Antibody variants against a Clostridium NusG-like domain protein

The target was a NusG-like N-terminal domain-containing protein from Clostridium: MYRDFAEQGICENGRTERKRPGMWYVVQTTVGSEKQIAEKLNRVYSEHADPPCFVLLKERTWRREGIYQIGVEPMFPGYIFVDTEDPQRLEENVHRLAGKAQLLMGGQALAIESSEEILFKELLRGDSQHTVRRFLVQANEAGEIVSAEGILGELLGQIVRKRFRKRVVTLEIPFLGKTHQVELSIRVKDDREKTMKEETI

The starting antibody Fv, numbered sequentially along each chain, was: VH: EVQLVQSGAEVKKPGASVKVSCEASGYTFDEFSINWVRQATGQGPEWMGWMLAALGLAGYAQKFQGRVTLTGDTSISTAYMELSSLRSEDTAVYYCARRPRYYRDDPYNGFDLWGRGTLVTVSS VL: DIVMTQSPSILSASVGDRVTITCRASQTIDNNLAWYQQKPAEAPKLLIYKASTLQSGVPSRFSGSGSGTEFTLTISSLQPDDFGIYYCQQNLDNITNFGQGTKVEIK

Here is the predicted structure of the unmutated complex.
């Protein structure tokens, strides 16, 4: 097996080269250009089945005439995430975009914190479109949330704002060492909903 | 190779505390929660709580709220269960078991890997 | 909280028998139910998760069915190695608990 090279002496002098597992790096771009710039970056990774560059999205809920409208928007506007083992290749590719995207550490790729990456993966629950979906909740008659699906059920005590009639809760989410107030969408069993095919805001 | 290795048996007096460790190997510790389950002789399993070391989160069965503390150290892939104010009815075998997290393909799997258990005996 | 109730508490059967154990949840848990087998002096072993999915390495004579509040574990042809205690477990969210158990004895 060529996959056994690490066991057969790819390691020099008895030391194993520390392999960087795929990590999530960030690239900054103009707000509103995230999808287009992620697609351009992914073209240089076309040899892979799964494109490594994506926009972290979330569902957005608002109420109109008793029906909950469901749209999608970036969780962190202006940021593209890159799941890669090769940050140098990412640095080269961003440079080729001639200032349409930039690296945050003066030309070096910046990985998000391990705890940030794990939290975002928990919020995503394996979604193939990198979109944080609405969380099903159970609420009592006073509108207090008593349980929720996914990681939200473990974070109920950390909700900083609840707008239940609008089906929105706000959490403080760490990103790049700073805390962000992020609105996440919830749903209740039997909600009347309409999913929008395009972002409207 | 995939295993949970628990610390050895403990004998304690009433009023003391016990701390049981559970070291994971052969899998990515951060991708699973560690759950603690105890079982007294002749009785069924009793779930005590869960812990997700990667995020510093834990939750507890109501019966144990205030007496049990679940923690973990991701740098050594180890979970800990500490039970305080021990009494004779706390005599049991204490198990750690893993459970998949929400971003895995099958996020609501049962407990597919268990430690061998740690006997805690509380006697005067 | 969700209460898990198993029946029967004790079941005597002969090798080759079809054995059925039931588990009832006090409220719907959809398909979030697991079955475990426990032999003396051992940790529980996962047999079935999501009500009906057989865990890797578990013999095909074990099967599970049900959804909502009522669930069944079936052993199609009881073997000598199958004696022990069987537990159901609800795992709808992070808060979980077990049924009281069903002891299967060889007659």
């Amino acid at each position: 097996m060529y996959r056994d090279f690490a066991e057969q002496g790819i390691c020099e002098n008895g030391r194993t080269e520390r392999k960087r597992p795929g990590m999530w790096y960030v690239v900054q771009t103009t707000v509103g250009s995230e999808k287009q710039i992620a697609e351009k970056l992914n073209r240089v990774y076309s040899e892979h089945a799964d494109p490594p560059c994506f926009v972290l999205l979330k569902e957005r809920t608002w109420r109109r005439e008793g029906i909950y409208q469901i749209g999608v928007e970036p969780m962190f506007p202006g940021y593209i995430f890159v799941d890669t083992e090769d940050p140098q290749r990412l640095e080269e590719n961003v440079h080729r975009l001639a200032g349409k995207a930039q690296l945050l550490m003066g030309g070096q790729a910046l990985a998000i914190e391990s705890s940030e990456e794990i939290l975002f993966k928990e919020l995503l629950r394996g979604d193939s479109q990198h979109t944080v979906r609405r969380f099903l909740v159970q609420a009592n008659e006073a509108g207090e949330i008593v349980s929720a699906e996914g990681i939200l059920g473990e974070l109920l005590g950390q909700i900083v704002r609840k707008r239940f009639r609008k089906r929105v809760v706000t959490l403080e989410i760490p990103f790049l060492g700073k805390t962000h107030q992020v609105e996440l969408s919830i749903r209740v069993k039997d909600d009347r909903e309409k999913t929008m095919k395009e972002e409207t805001i | 190779e995939v295993q949970l290795v628990q610390s050895g048996a403990e004998v304690k007096k009433p009023g003391a505390s016990v701390k049981v460790s559970c070291e994971a190997s052969g899998y990515t510790f951060d991708e699973f929660s560690i759950n603690w389950v105890r079982q007294a002789t002749g009785q069924g399993p009793e779930w005590m709580g869960w812990m997700l070391a990667a995020l510093g989160l834990a939750g507890y069965a109501q019966k144990f709220q205030g007496r049990v503390t679940l923690t973990g150290d991701t740098s050594i892939s180890t979970a800990y269960m500490e039970l305080s104010s021990l009494r004779s009815e706390d005599t049991a075998v204490y198990y750690c078991a893993r459970r998949p997290r929400y971003y895995r393909d099958d996020p609501y799997n049962g407990f597919d890997l268990w430690g061998r258990g740690t006997l805690v005996t509380v006697s005067s | 909280d969700i209460v898990m109730t198993q029946s029967p508490s004790i079941l005597s059967a002969s090798v080759g028998d079809r054995v059925t154990i039931t588990c009832r949840a006090s409220q719907t848990i959809d398909n979030n139910l697991a079955w475990y087998q426990q032999k003396p002096a051992e940790a529980p072993k996962l047999l079935i998760y999501k009500a009906s999915t057989l865990q890797s390495g578990v013999p095909s004579r074990f099967s599970g069915s049900g959804s909502g509040t009522e669930f069944t574990l079936t052993i199609s042809s009881l073997q000598p190695d199958d004696f022990g205690i069987y537990y159901c477990q609800q795992n709808l969210d992070n808060i979980t608990n077990f049924g009281q158990g069903t002891k299967v004895e060889i007659k």

All structures and outcomes here were computational predictions, and none was tested experimentally.

1. The first variant changed VH T to N at position 28 and R to Q at position 99, and predicted affinity increased. Neither position held a steady contact with the target before or after. The pose shifted, but the contacts did not explain the gain. Both changes were carried forward.

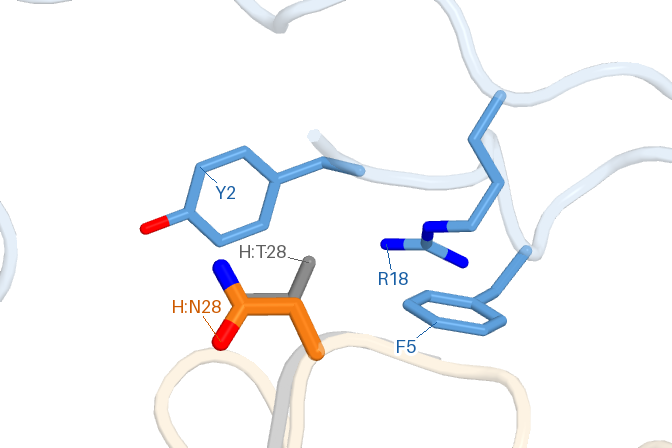
VH T to N at position 28 near target Y2, F5 and R18, with the old binder overlaid on the new pose (old side chain gray, new orange, target blue). Here and below, any dashes link polar atoms that lie close in one sampled model; the text follows the consensus of the predictions, so the two can differ.

2. Changing VH R to V at position 98, Y to E at 102 and R to Q at 104 was predicted to be severely damaging. Within CDR-H3, Y102 had brushed target K121 and E122, R104 had grazed target G126 and S128, and R98 had no stable contact. The variant could not be placed reliably. Making the loop more negative may have suited this acidic site poorly, though no change was isolated.

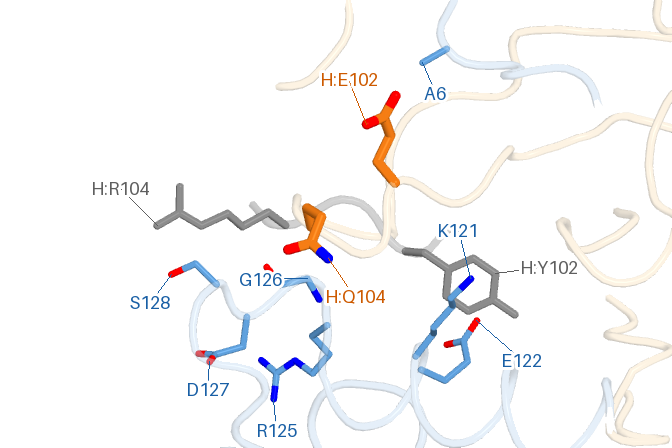
VH Y to E at position 102 and R to Q at 104, overlaid on the earlier pose near target K121, E122 and R125.

3. With VH R to N at position 98 alone, the variant was expected to be a much weaker binder. Neither side chain touched the target consistently, yet the pose moved. An arginine at the base of CDR-H3 often braces that loop, so the loss may have been structural.

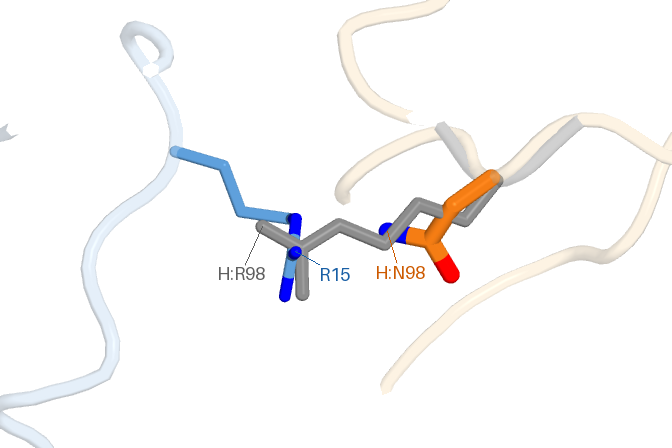
VH R to N at position 98 near target R15, with the old binder overlaid on the new pose.

4. The next variant changed VH L to N at position 52 and was predicted to bind far worse. L52, in CDR-H2, had only grazed target E122, but with N52 no reliable pose emerged. A small polar amide was probably a poor substitute for a hydrophobic side chain at this edge of the contact.

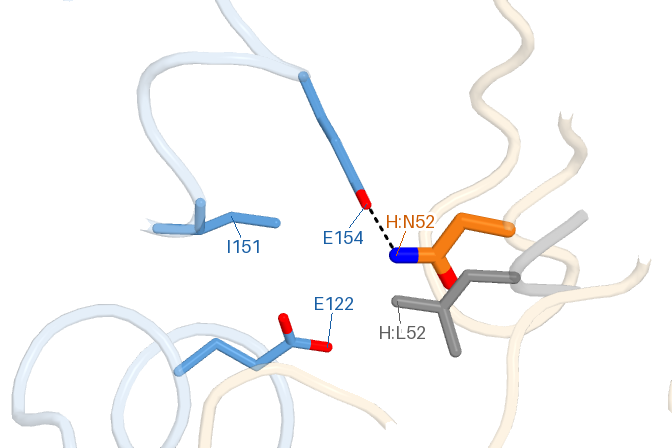
VH L to N at position 52, with target E122, I151 and E154.

5. VH A to V at position 54 was paired with L to M at 55, and predicted affinity fell sharply. A54 had rested on target I118, and L55 on S115, I118 and L119, a largely hydrophobic helical surface. The new pose was uncertain. Both replacements were nonpolar, suggesting that shape mattered as well as hydrophobicity.

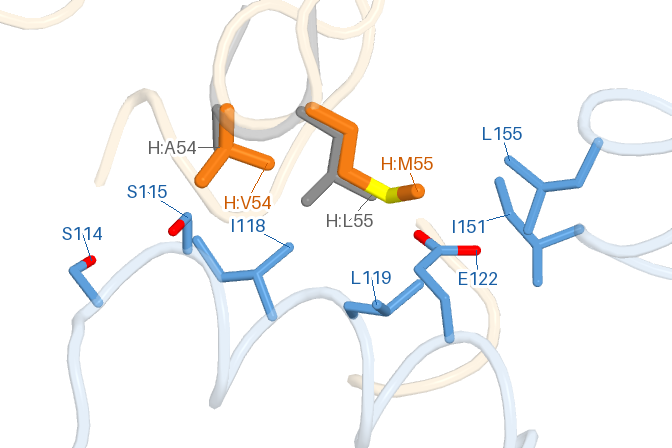
VH A to V at position 54 and L to M at 55, overlaid on the earlier pose near target S115, I118 and L119.

6. A variant with VH G to L at position 26 and L to Y at 52 ranked worse than the best design so far. Position 26 stayed out of steady contact. Y52 packed against target E122 and hydrogen-bonded to it, and VH R101 gained a salt bridge to target E154, but VH L57 left target I151 as the pose shifted. The new polar bonds may not have offset the lost packing, or replacing the glycine may have strained CDR-H1.

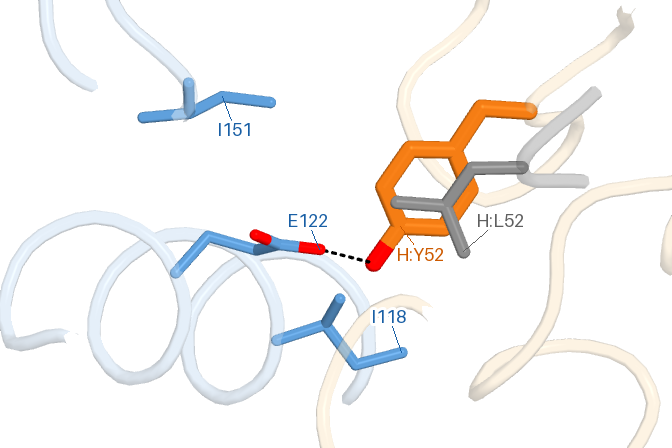
VH L to Y at position 52, with target I118, E122 and I151.

7. Changing VH Y to N at position 27, Y to I at 102 and Y to R at 108 gave what was expected to be a far weaker binder. Of these tyrosines, only Y102 had reached the target, lightly, at K121 and E122. No convincing complex was predicted. The lost rings may have supported the antibody's own loops, but their effects could not be separated.

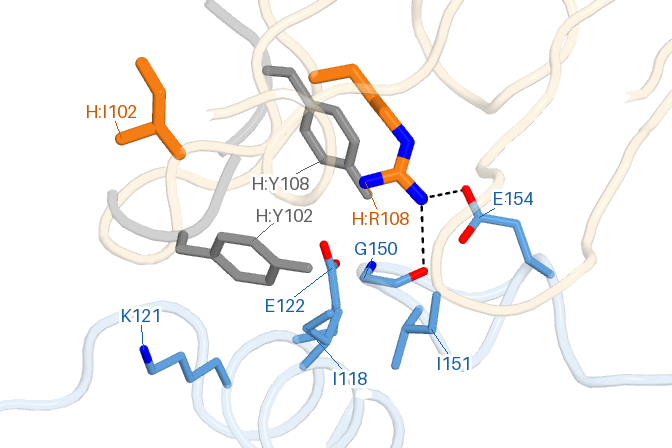
VH Y to I at position 102 and Y to R at 108, with target K121, E122 and E154.

8. The changes VH L to S at position 55, R to F at 98 and Y to F at 102 were together predicted to be highly damaging. The variant had no dependable pose. Serine was probably too small and polar to cover target S115, I118 and L119 as L55 had. However, losing R98 had been costly alone, so neither S55 nor the missing hydroxyl at 102 could be singled out.

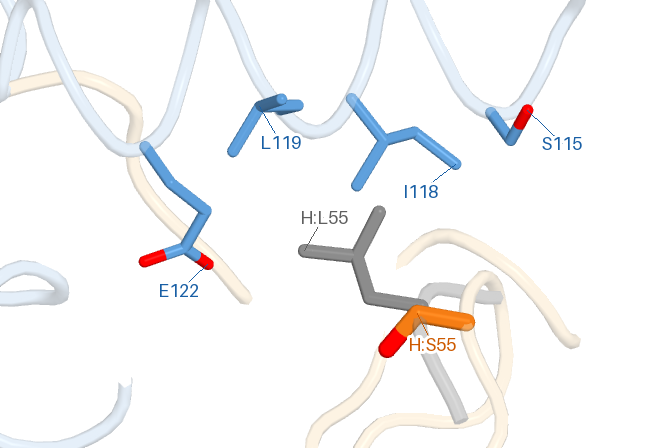
VH L to S at position 55, overlaid on the earlier pose near target S115, I118 and L119.

9. After a change of VH L to E at position 52, predicted affinity decreased greatly. The light contact with target E122 gave way to an unreliable pose. A carboxylate there could have repelled E122, and the similar result with neutral asparagine suggested that losing hydrophobic character also mattered.

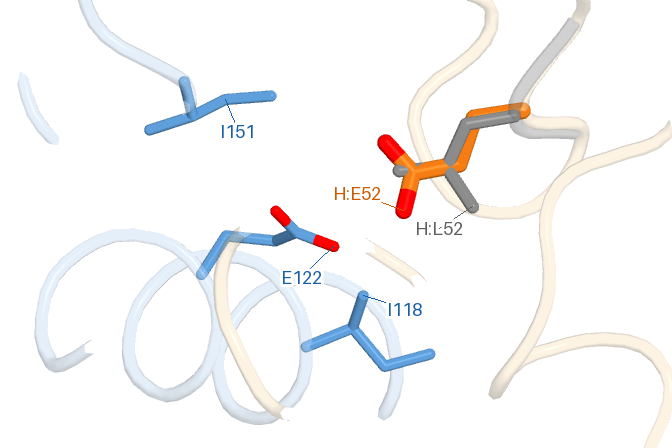
VH L to E at position 52, overlaid on the earlier pose near target I118, E122 and I151.

10. The next variant combined VH G to M at position 26, D to E at 30 and R to E at 98, and was predicted to bind worse. D30 had packed on target I118, whereas E30 hydrogen-bonded to target S114. E98 formed a salt bridge with target R18, and position 26 still made no steady contact. These bonds belonged to a different pose, so they were not simple additions to the existing interface.

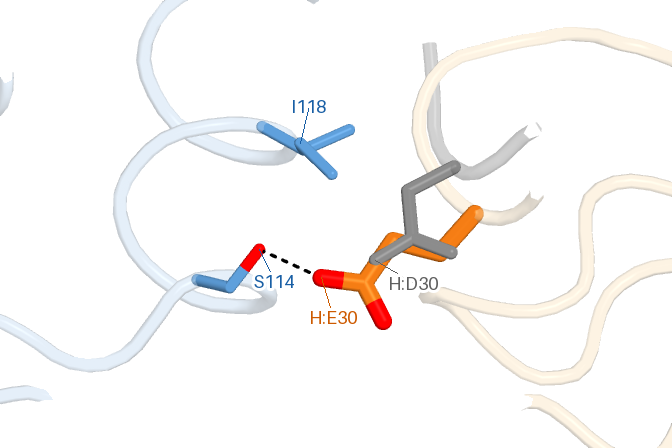
VH D to E at position 30, with target S114 and I118.

11. VH L to F at position 52 and D to S at 105 were combined with VL N to G at position 94, and predicted affinity rose markedly. Where L52 had just reached target E122, F52 packed against both I118 and E122. Position 105 remained without steady contact, and VL 94 lost its hydrogen bond to target E154. In the shifted pose, VH R101 gained a salt bridge to E154, while VH Y102 gained a backbone hydrogen bond to E122 and packing on target G150. The nonpolar ring plausibly filled space that leucine had left open, although it was never tested alone. All three changes were carried forward.

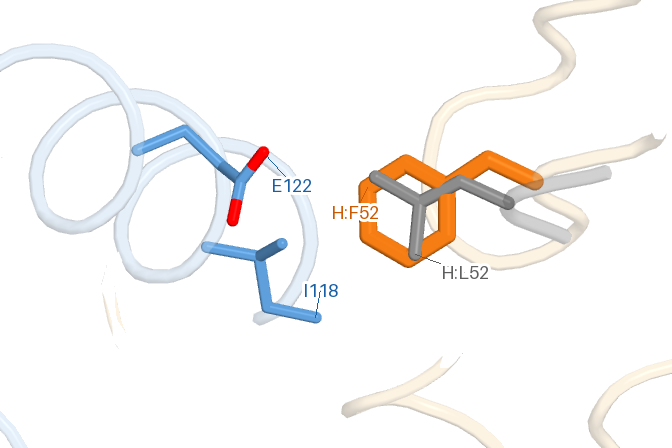
VH L to F at position 52, with target I118 and E122.

12. Changing VH F to L at position 111 was predicted to be tolerated, ranking about level with the best design so far. The pose shifted, but neither residue at this CDR-H3 position engaged the target steadily. Either hydrophobic side chain seemed adequate, and F111 was retained.

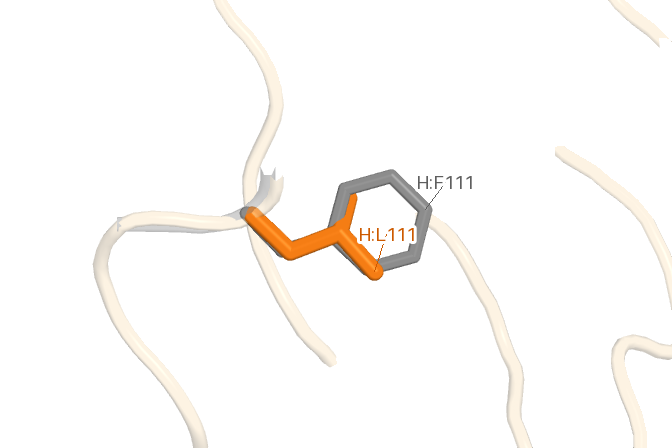
VH F to L at position 111, with the old binder overlaid on the new pose and no target residue close enough to draw.

13. With VH L to Y at position 55, Y to W at 102 and Y to F at 103, the variant ranked far worse. All three positions had been in the interface. L55 had covered target S115, I118 and L119, and Y103 had lain against target K121 and E122. Y102 had packed on target E122, G150, I151 and E154, hydrogen-bonding to both glutamates. No trustworthy pose remained, perhaps because the bulkier residues at 55 and 102 crowded the interface.

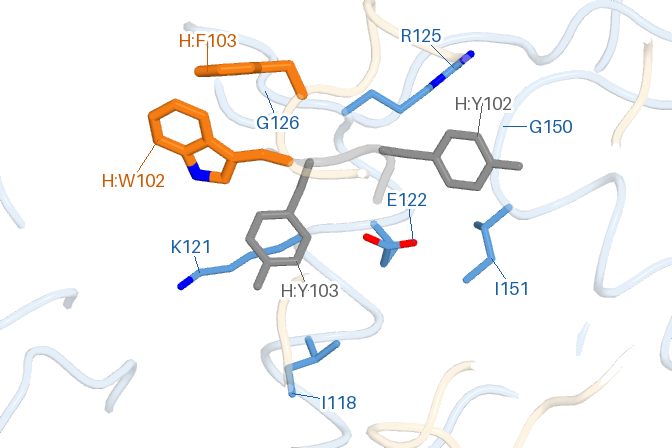
VH Y to W at position 102 and Y to F at 103, overlaid on the earlier pose near target K121, E122, G150 and I151.

14. A change of VH L to W at position 57 lowered predicted affinity. L57 had packed on target I151 and L155, and W57 kept those contacts while also reaching target L119. The pose shifted, suggesting that the large indole was accommodated at some cost to the overall fit.

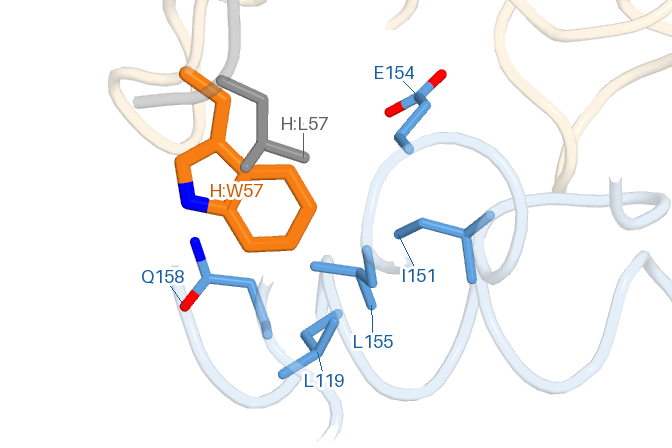
VH L to W at position 57, with target L119, I151 and L155.

15. Changing VH A to I at position 54 was predicted to be advantageous. Alanine had touched only target I118, whereas isoleucine also packed on S115. The gain came even though VH Y102 lost its hydrogen bond and packing with target E154 as the pose adjusted. Fuller nonpolar coverage of the helix probably outweighed that loss, and I54 was carried forward.

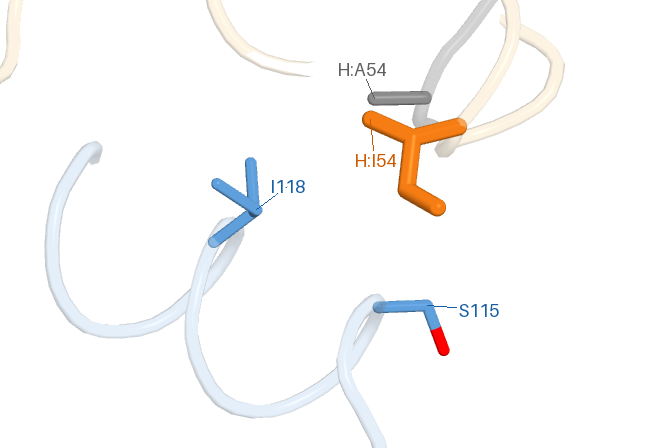
VH A to I at position 54, with target S115 and I118.

16. VH L to M at position 55 together with Y to L at 102 was predicted to bind much worse. M55 kept target S115 and L119 but lost I118. L102 only skimmed target E122, giving up the backbone hydrogen bond and the packing on G150 and I151. VH Y103 also lost its backbone hydrogen bond to E122. Both CDR-H2 and CDR-H3 thus lost contacts, and either could have driven the decline.

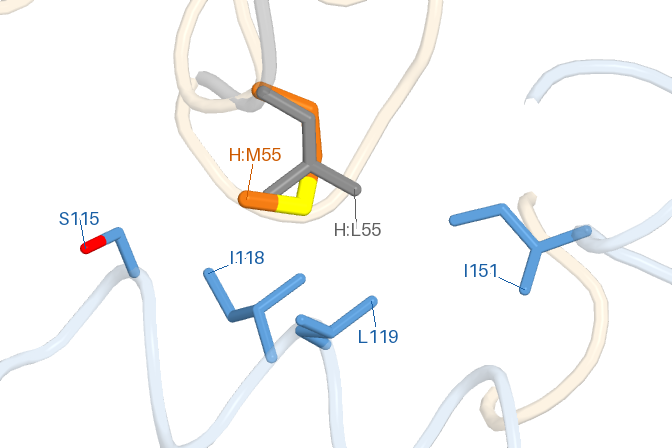
VH L to M at position 55, with target S115, I118 and L119.

17. With VH I to M at position 54, the variant was expected to be a weaker binder. M54 added target S114 to the contacts with S115 and I118. VH Y102 regained target E154 and VH Y103 reached I118, but VH L57 lost target I151 in the shifted pose. The longer, more flexible methionine may have seated CDR-H2 less well than isoleucine.

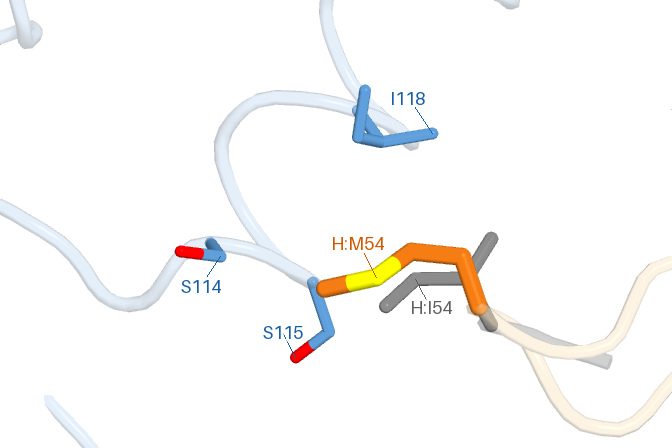
VH I to M at position 54, with target S114, S115 and I118.

The best design overall was variant 15, which had a confidently modelled interface and was predicted to bind far better than the starting antibody. It carried VH N28, Q99, F52, I54 and S105, and VL G94.

Its sequence was: VH: EVQLVQSGAEVKKPGASVKVSCEASGYNFDEFSINWVRQATGQGPEWMGWMFAILGLAGYAQKFQGRVTLTGDTSISTAYMELSSLRSEDTAVYYCARQPRYYRSDPYNGFDLWGRGTLVTVSS VL: DIVMTQSPSILSASVGDRVTITCRASQTIDNNLAWYQQKPAEAPKLLIYKASTLQSGVPSRFSGSGSGTEFTLTISSLQPDDFGIYYCQQNLDGITNFGQGTKVEIK

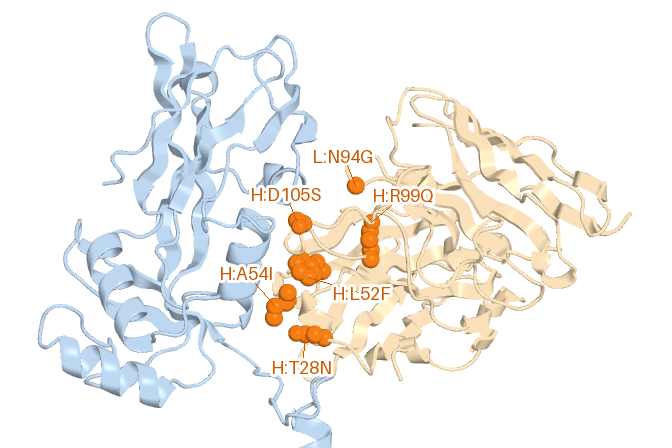
The final complex, with the target pale blue, the binder pale orange and side chains that differ from the start as orange spheres.

The predictions favored hydrophobic CDR-H2 side chains of well-matched size against the target's helices. VH F52, I54 and L55 shared target I118, with I54 and L55 also covering S115 and L55 reaching L119. VH L57 covered target I151 and L155, and VH W50 packed on target E154. Isoleucine at 54 had the most direct support among the gains, since it was tested alone.

In CDR-H3, the favored design centered on target E122. VH R101 supplied a positive charge for salt bridges to E122 and E154, though it was never varied. VH Y102 and Y103 made backbone hydrogen bonds to E122 and packed on target G150 and I151, and on K121, respectively.

The predictions argued against asparagine or glutamate at VH 52, methionine at 54, tryptophan at 57 and replacing R98, despite its lack of steady target contact. Every variant that altered VH L55 or Y102 also ranked far worse, although always alongside other changes. Extra contacts were no guarantee of higher predicted affinity, particularly when they came at the expense of existing hydrophobic packing.